# Side-chain substitutions in a minibinder against an Abiotrophia DsbA-like protein

A surface that mixes polar and nonpolar groups poses a double problem: a binder must cover the greasy side chains while replacing the hydrogen bonds that nearby polar groups would otherwise make with water. The site on the DsbA-like protein from Abiotrophia was of this kind, with leucines and phenylalanines set among glutamines, an asparagine and an arginine. The effects reported here come from a structural model and, although plausible, are predictions that no experiment has checked.

Target sequence: MPQEQVAYQVSGHGQARLFELYLFVNPLGQDCRRVERELSRAIKQMPAKTDVHILCFTSQPLIARYMMQLGYEPQDLRHRNEIFQKIYSATLAYRAAGLQGKRRGRQYLYEMQSRINSDLERLTDEFLASLACDIGLDLALFESDRRSQYVKELYYRDQKIALEMKVQDTPSLIIFEQCSGDSGILLQGPMECQHILEQVDLLMDKTCCPRPTRLKLVATKK

Starting sequence of the 65-residue binder: EKKYIYVRFGGKDYIFESDEYKWMSVDEMKEALKEQNPGTTEEEAAEILRLILETKDIDDIRIVV

The two are predicted to dock like this:
């Protein structure tokens, strides 16, 4: 009596499915802040376990657009360098806040984007510390961490990840489903919760694991 | 595939891999220019950077001055 082939029940974290989401943001950008909110809403409705990574990303092309929005000539090297340094400092602060918890880091980022509100003169060491206090971070730890070599290495790691994923603009969201291998979906620019969830559904339909109907499928054939 | 920024300025050649220099500050880029041609003055470095950074897309740029 030949044994039937057993179709495996894919199981593990999140009942056989795991999504990984990478959101690349400008830490001072208003359009990125809006996408952070939409992603937070989408996560609450995800059909499976979801790991979320929010990475700050900057480049000279992004700084040039920022300079144009602020009315600076793109060849104004002094202001270009000042903007770079402010984005760098903001990113270090985000990562330092994140060392006290992922939720705390995301709260820090969201509030920083809100309070700066395109006024880069507001971004000072005093502002960064005041915000840390306001959201309940350990200030001494935050101040030490944001100046640490470890947090600087997190910054460079984030830039390397963005480069490896070929991210060139913010906001950018990359959606992976673990069973689909190296394939992912890239969303760029403004996006809404519903659009994110529609892309997740497309990944659910095309992965190597059968999409469950209402019951876990254990199938044998032939 | 790597993309490059080529600049000829003051009889000197400067070549940047576009992806490598996109993440640098202005000060880091000036240092990199001086490393390629040690005789590069601060004024020359600044002018080279202004020429590079005037473009909207810094991939595959060729500048001859």
């Amino acid at each position: 009596m030949p044994q039937e082939q057993v179709a495996y029940q894919v199981s593990g974290h999140g009942q056989a499915r795991l999504f990984e989401l990478y959101l690349f943001v400008n830490p001072l950008g208003q359009d990125c802040r809006r996408v952070e909110r939409e992603l937070s809403r989408a996560i609450k409705q995800m059909p499976a376990k979801t790991d979320v990574h929010i990475l700050c990303f900057t480049s000279q092309p992004l700084i040039a657009r920022y300079m144009m929005q602020l009315g600076y000539e793109p060849q104004d090297l002094r202001h270009r360098n000042e903007i770079f340094q402010k984005i760098y400092s903001a990113t270090l602060a985000y990562r330092a806040a994140g060392l006290q918890g992922k939720r705390r880091g995301r709260q820090y980022l969201y509030e920083m984007q809100s309070r700066i509100n395109s006024d880069l003169e507001r971004l000072t060491d005093e502002f960064l510390a005041s915000l840390a206090c306001d959201i309940g971070l350990d200030l001494a730890l935050f101040e030490s961490d944001r100046r640490s070599q470890y947090v600087k290495e997190l910054y460079y790691r984030d830039q390397k990840i963005a480069l490896e994923m070929k991210v060139q603009d913010t906001p950018s969201l990359i959606i992976f489903e673990q069973c689909s291998g190296d394939s992912g979906i890239l969303l760029q620019g403004p996006m809404e919760c519903q659009h994110i969830l529609e892309q997740v559904d497309l990944l659910m339909d095309k992965t190597c694991c059968p999409r469950p109907t209402r019951l876990k499928l254990v199938a044998t054939k032939k | 595939e790597k993309k490059y920024i080529y600049v000829r300025f003051g009889g000197k050649d400067y070549i940047f891999e576009s992806d490598e220099y996109k993440w640098m500050s202005v000060d880091e880029m000036k240092e990199a220019l001086k490393e390629q041609n040690p005789g590069t003055t601060e004024e020359e470095a600044a002018e080279i950077l202004r020429l590079i950074l005037e473009t909207k897309d810094i991939d595959d740029i060729r500048i001859v001055v």

Each candidate was made from, and compared with, the best design so far, called the parent. All substitutions were in the binder, and target residues are identified as such.

## E28Q

The E28Q candidate was predicted to bind far more tightly than the starting design. In helix 2, the glutamate had grazed target Y156, and the glutamine made similarly light contact with target F84 and Y156. Nearby, the backbones of binder V26 and D27 gained hydrogen bonds to target N81, although helix 3 lost some packing. Removing a negative charge may have let the start of helix 2 settle against the target. This candidate became the parent.

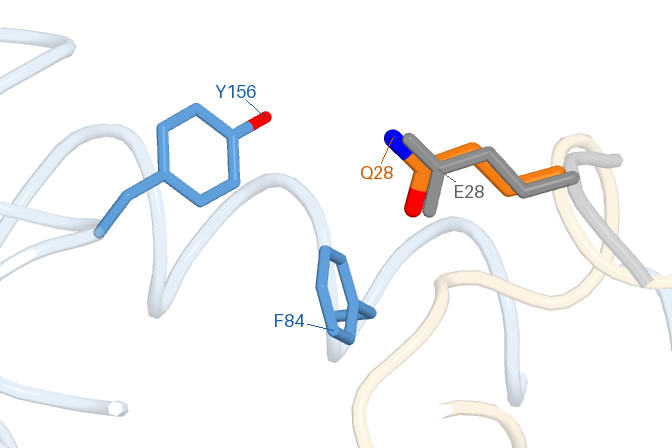
E28Q beside target F84 and Y156, with the old side chain in gray, the new one in orange and target residues in blue. In every panel, a dashed line is a polar contact in that particular model; the text goes by what most predictions agree on, which may be fewer bonds.

## W23L

Predicted binding was improved by W23L, in helix 1. The tryptophan had rested against target Q159 and L163; leucine kept the latter contact and exchanged the former for target F57 and S59. A smaller hydrophobic group probably fitted this partly nonpolar patch more easily than the rigid indole. The substitution was carried forward.

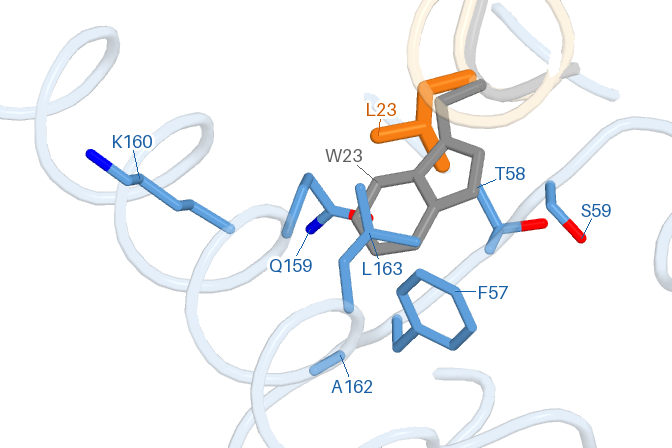
W23L among target residues including F57, S59, Q159 and L163.

## D19I and A46I

Together, D19I and A46I were disfavored by the calculation. In helix 1, I19 met target L163 as the aspartate had, while in helix 3, I46 pressed on target L77, which alanine had scarcely reached. However, binder L23 traded target F57 and S59 for Q159, and binder L53 lost target Q60. The added bulk may have disturbed existing packing, though neither substitution could be blamed alone. Both were dropped.

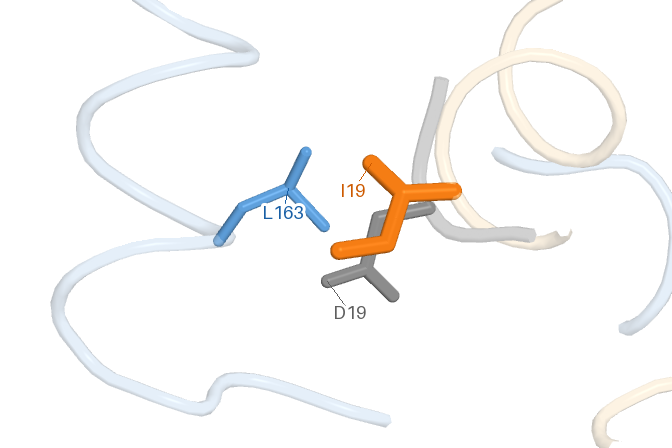
D19I next to target L163.

## K56V

K56V lowered predicted affinity and was not kept. Lysine and valine at this loop position both only brushed target P61. Elsewhere, binder R50 gained a hydrogen bond to the backbone of target Q75, and binder L23 again moved from target F57 and S59 to Q159. The contacts at position 56 itself did not explain the loss.

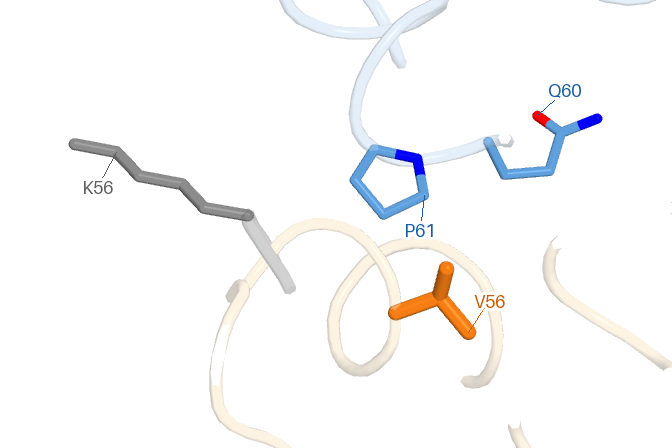
K56V near target Q60 and P61, with the old binder laid onto the new pose.

## V26Y and L53W

The candidate with V26Y and L53W was predicted to bind far more weakly. In the parent, V26 of helix 2 lay against target L77, R80 and N81, and L53 of helix 3 against target Q60 and R80. The candidate could not be placed reliably, so its contacts were unknown. Large aromatic rings aimed at the same region may have overcrowded it. The parent was retained.

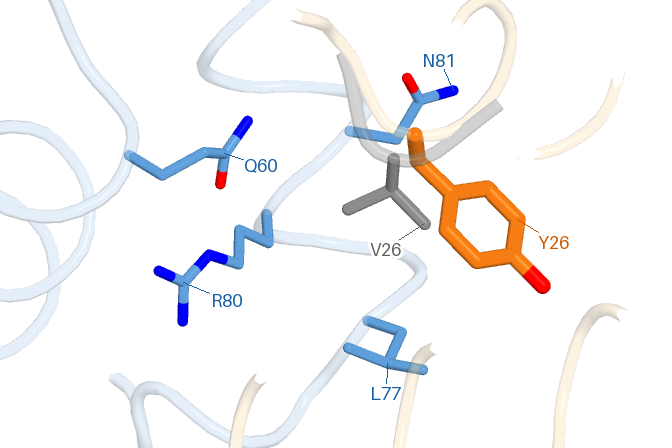
V26Y with target Q60, L77, R80 and N81.

## S25I and L53E

Predicted binding was sharply reduced by S25I with L53E, and neither was kept. The loop residue S25 had touched target F84, and binder L53 had covered target Q60 and R80, but the candidate had no dependable binding geometry. Glutamate can pair with arginine, yet burying its charge is costly, and isoleucine needs more room than serine. Either effect could have contributed.

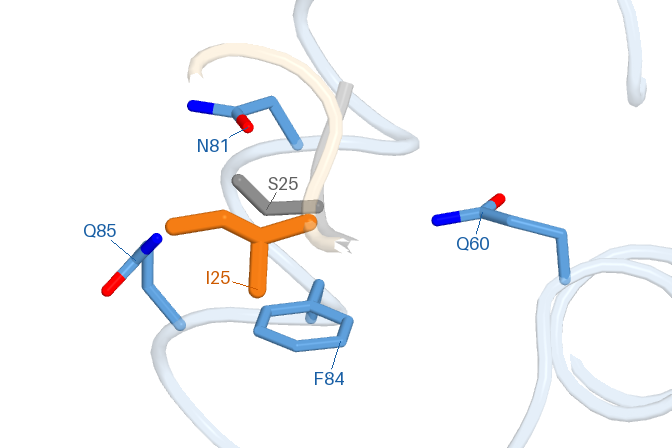
S25I near target Q60, N81, F84 and Q85, with the candidate laid onto the parent's pose.

## L53F

L53F left predicted binding essentially unchanged. Phenylalanine preserved the leucine's contacts with target Q60 and R80 and also reached target L77. Binder L49 joined it there, and binder Q28 gained a hydrogen bond to target Y156, but some packing against target S59 and N81 was lost. Gains and losses may have cancelled, and the parent stayed as it was.

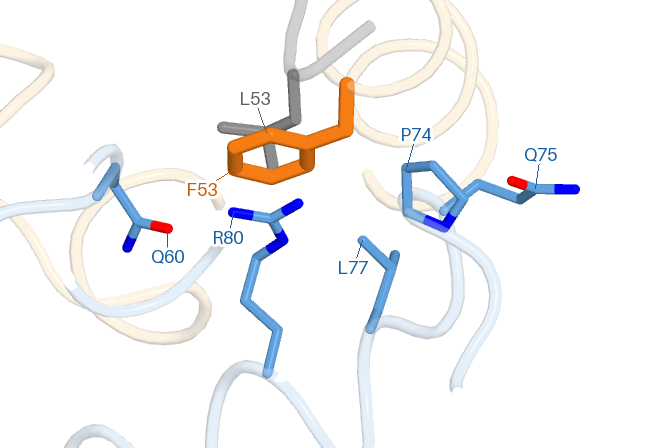
L53F among target Q60, P74, Q75, L77 and R80.

## Y21F and L53F

Combining Y21F with L53F gave higher predicted affinity. Binder F53 again added target L77 to the leucine's contacts, and the hydrogen bond from binder Q28 to target Y156 reappeared. In helix 1, Y21 had made no persistent target contact, and F21 only skimmed target Q60.

Because L53F alone had been neutral, the gain pointed to Y21F, at least in the presence of F53. Removing the hydroxyl may have improved packing within the binder, since so light a contact explained little. Both substitutions passed into the new parent.

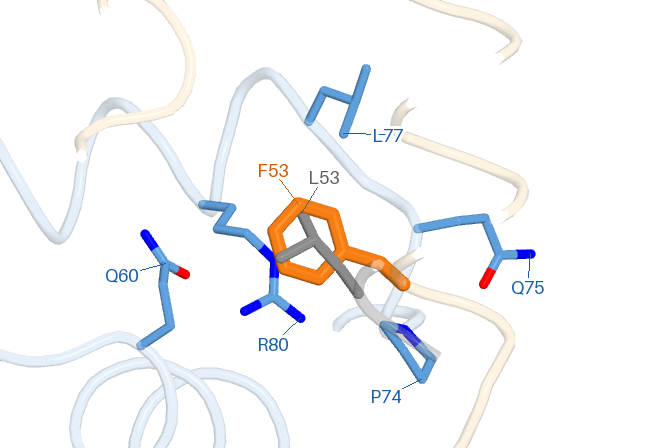
L53F, here made alongside Y21F, with target Q60, P74, Q75, L77 and R80.

## K22I and A46L

The calculation disfavored K22I with A46L, so the parent stood. In helix 1, I22 retained the lysine's backbone hydrogen bond with target Q60 and its packing against target P61. Binder L46 engaged target L77 more fully than alanine had, but binder L23 lost target Q159 and L163. As with A46I, a larger residue at 46 accompanied altered packing at L23, although a second substitution again obscured the cause.

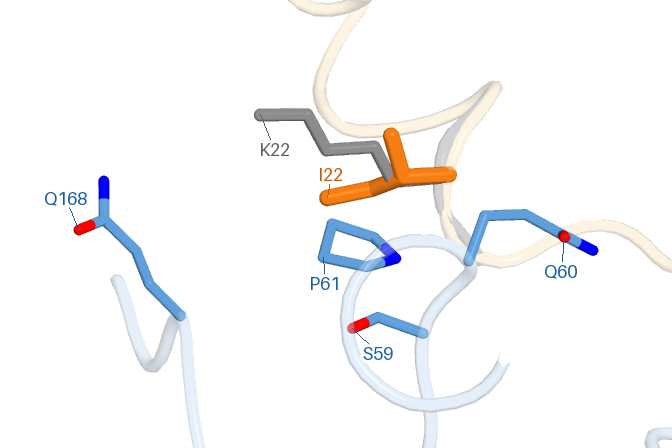
K22I beside target S59, Q60, P61 and Q168.

## V65Q

V65Q made no appreciable difference to predicted binding and was not adopted. Neither residue at the binder's C terminus held a steady contact with the target, which probably explained why the change in polarity mattered so little.

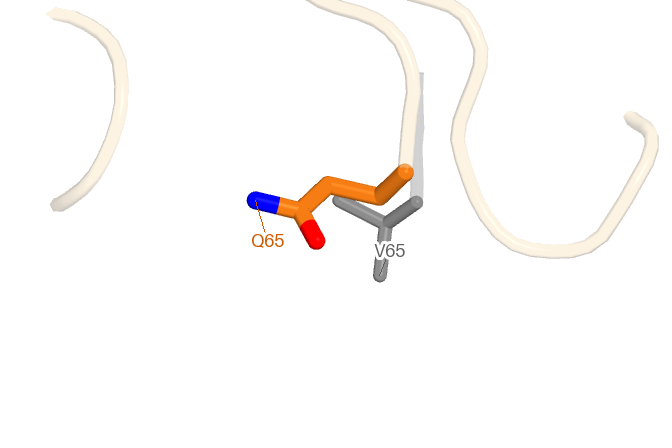
V65Q, with no target residue close enough to be drawn.

## F21W and F53L

With F21W and F53L, predicted affinity was far lower. Tryptophan, like phenylalanine, scarcely met target Q60. Leucine at 53 kept target R80 but gave up target Q60 and L77, and binder Q28 lost its hydrogen bond to target Y156. Since leucine and phenylalanine had earlier been about equal at 53, the bulky W21 or the combination may have been responsible. Both were discarded.

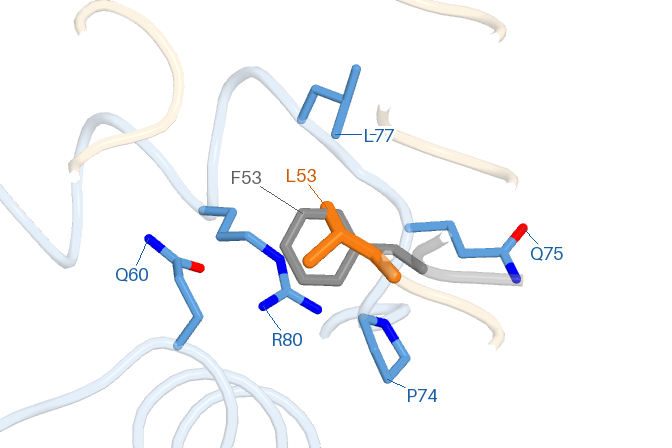
F53L among target Q60, P74, Q75, L77 and R80.

## E54T

The E54T candidate was predicted to bind about as tightly as the parent, which was retained. Threonine in helix 3 leaned on target Q75 just as glutamate had, suggesting that this contact required neither a charge nor a long side chain.

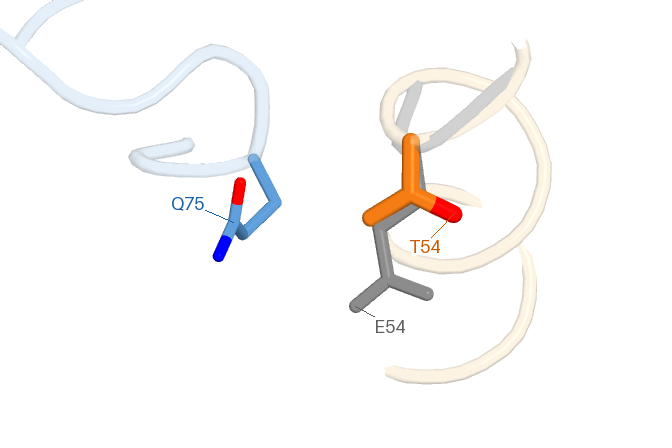
E54T next to target Q75.

## F21Q

Predicted binding was reduced by F21Q. Both side chains made only glancing contact with target Q60, so the interface offered no explanation. Taken with the tyrosine and tryptophan candidates, the result suggested that the binder's own packing suited a nonpolar ring of moderate size. F21 was kept.

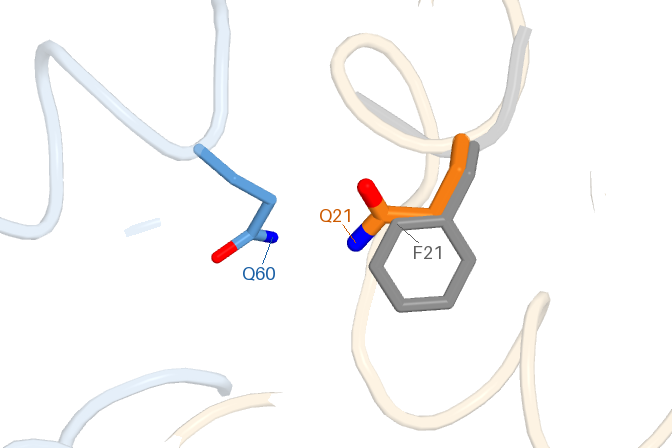
F21Q near target Q60.

## S25V

S25V was predicted to weaken binding and was set aside. Valine maintained the serine's contact with target F84, but binder V26 and D27 lost their hydrogen bonds to target N81. A serine just before a helix often caps it, and a branched, nonpolar replacement may have unsettled the start of helix 2. The earlier candidate containing S25I was consistent with this reading.

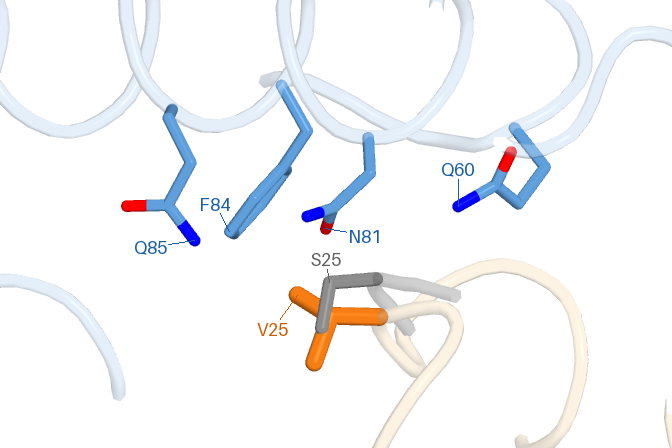
S25V with target Q60, N81, F84 and Q85.

## I58L

Predicted affinity stayed about level with I58L. Both isomers at this loop position lay at the fringe of target Q60, where the placement of a branch apparently mattered little. The parent was not replaced.

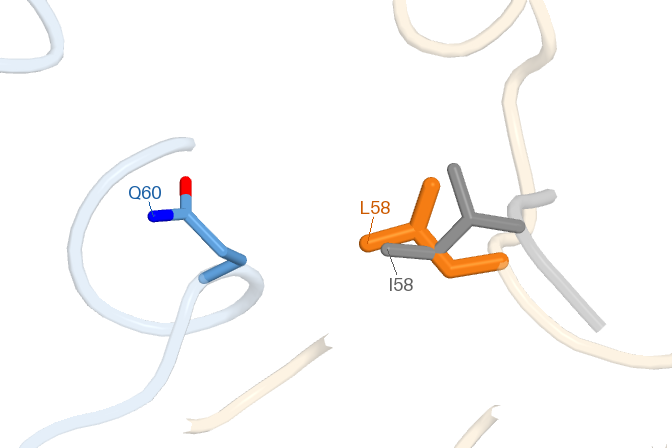
I58L near target Q60.

## F53I

F53I was disfavored by the calculation. Isoleucine held on to target R80 but lacked the ring's contacts with target Q60 and L77. Binder Q28 also lost its hydrogen bond to target Y156, and binder E54 its packing against target Q75. Branching close to the backbone probably made isoleucine less able to span this surface. F53 remained.

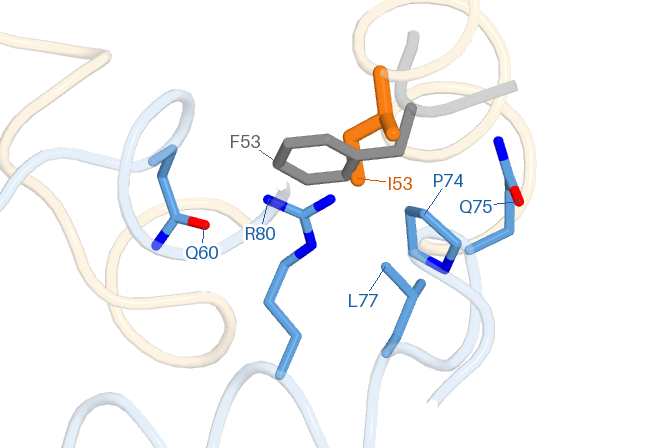
F53I among target Q60, P74, Q75, L77 and R80.

## M24L

With M24L, predicted binding was effectively unchanged. This loop residue bonded to target Q60 through its backbone, an interaction that leucine preserved. A new contact between binder E20 and target L163 brought no evident benefit, and methionine was retained.

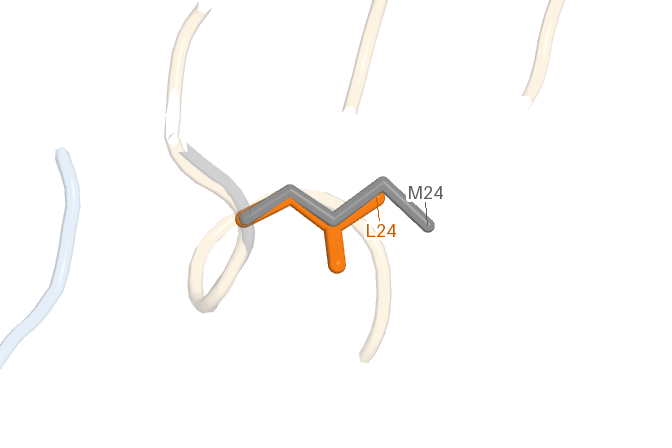
M24L, with no target residue near enough to appear.

## D27L and Q28I

The combination of D27L and Q28I was predicted to bind much more weakly and was rejected. In helix 2 of the parent, D27 had formed hydrogen bonds with target N81, and Q28 with target Y156. Neither replacement kept a stable contact, the binder shifted, and its V26 backbone also lost the bond to target N81. Hydrocarbon side chains apparently could not stand in for this polar network, though their separate effects were unresolved.

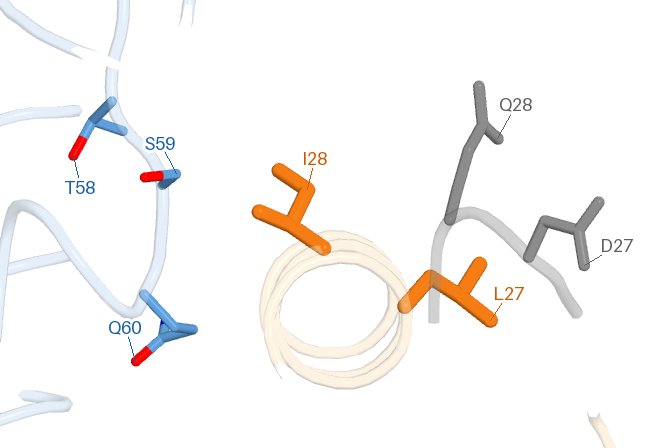
D27L and Q28I with target T58, S59 and Q60, the old binder laid onto the new pose.

## The design with Y21F, W23L, E28Q and L53F

The best design overall carried Y21F, W23L, E28Q and L53F. It was predicted to bind far more tightly than the start, with a confidently modelled interface.

Final sequence: EKKYIYVRFGGKDYIFESDEFKLMSVDQMKEALKEQNPGTTEEEAAEILRLIFETKDIDDIRIVV

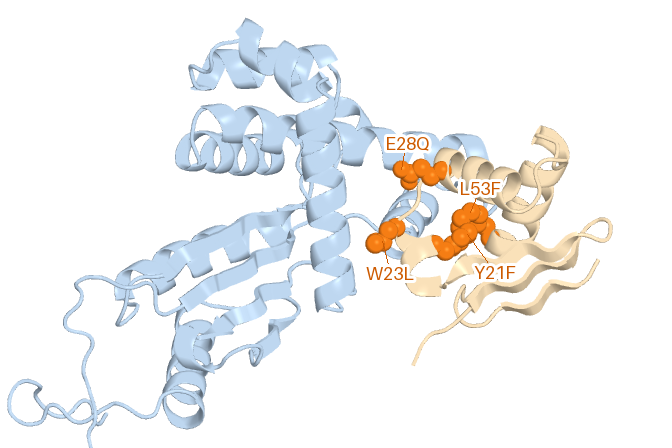
The final complex, with the target in pale blue, the binder in pale orange and the side chains that differ from the start as orange spheres.

## What the predictions favored

Binder residues 22 to 29 and one face of helix 3 carried the modelled interface. The backbones of binder K22 and M24 bonded to target Q60, and those of binder V26 and D27 to target N81. Around these anchors, the predictions favored leucine over tryptophan at 23, facing target F57 and L163, a small polar serine at 25, and neutral glutamine over glutamate at 28, facing target Y156.

In helix 3, binder L49, R50 and E54 covered the region of target Q75 and L77. Phenylalanine at 53 spanned target Q60, L77 and R80 and was favored over isoleucine, though on its own it had only matched leucine. Phenylalanine was also preferred at 21 despite minimal target contact, while positions 24, 54, 58 and 65 tolerated the substitutions tried.

The predictions argued against valine at 25 or 56 and glutamine at 21. On the less certain evidence of paired substitutions, they also argued against large aromatics at both 26 and 53, a charge at 53, added bulk at 21 or 46, and nonpolar replacements for the hydrogen-bonding residues at 27 and 28.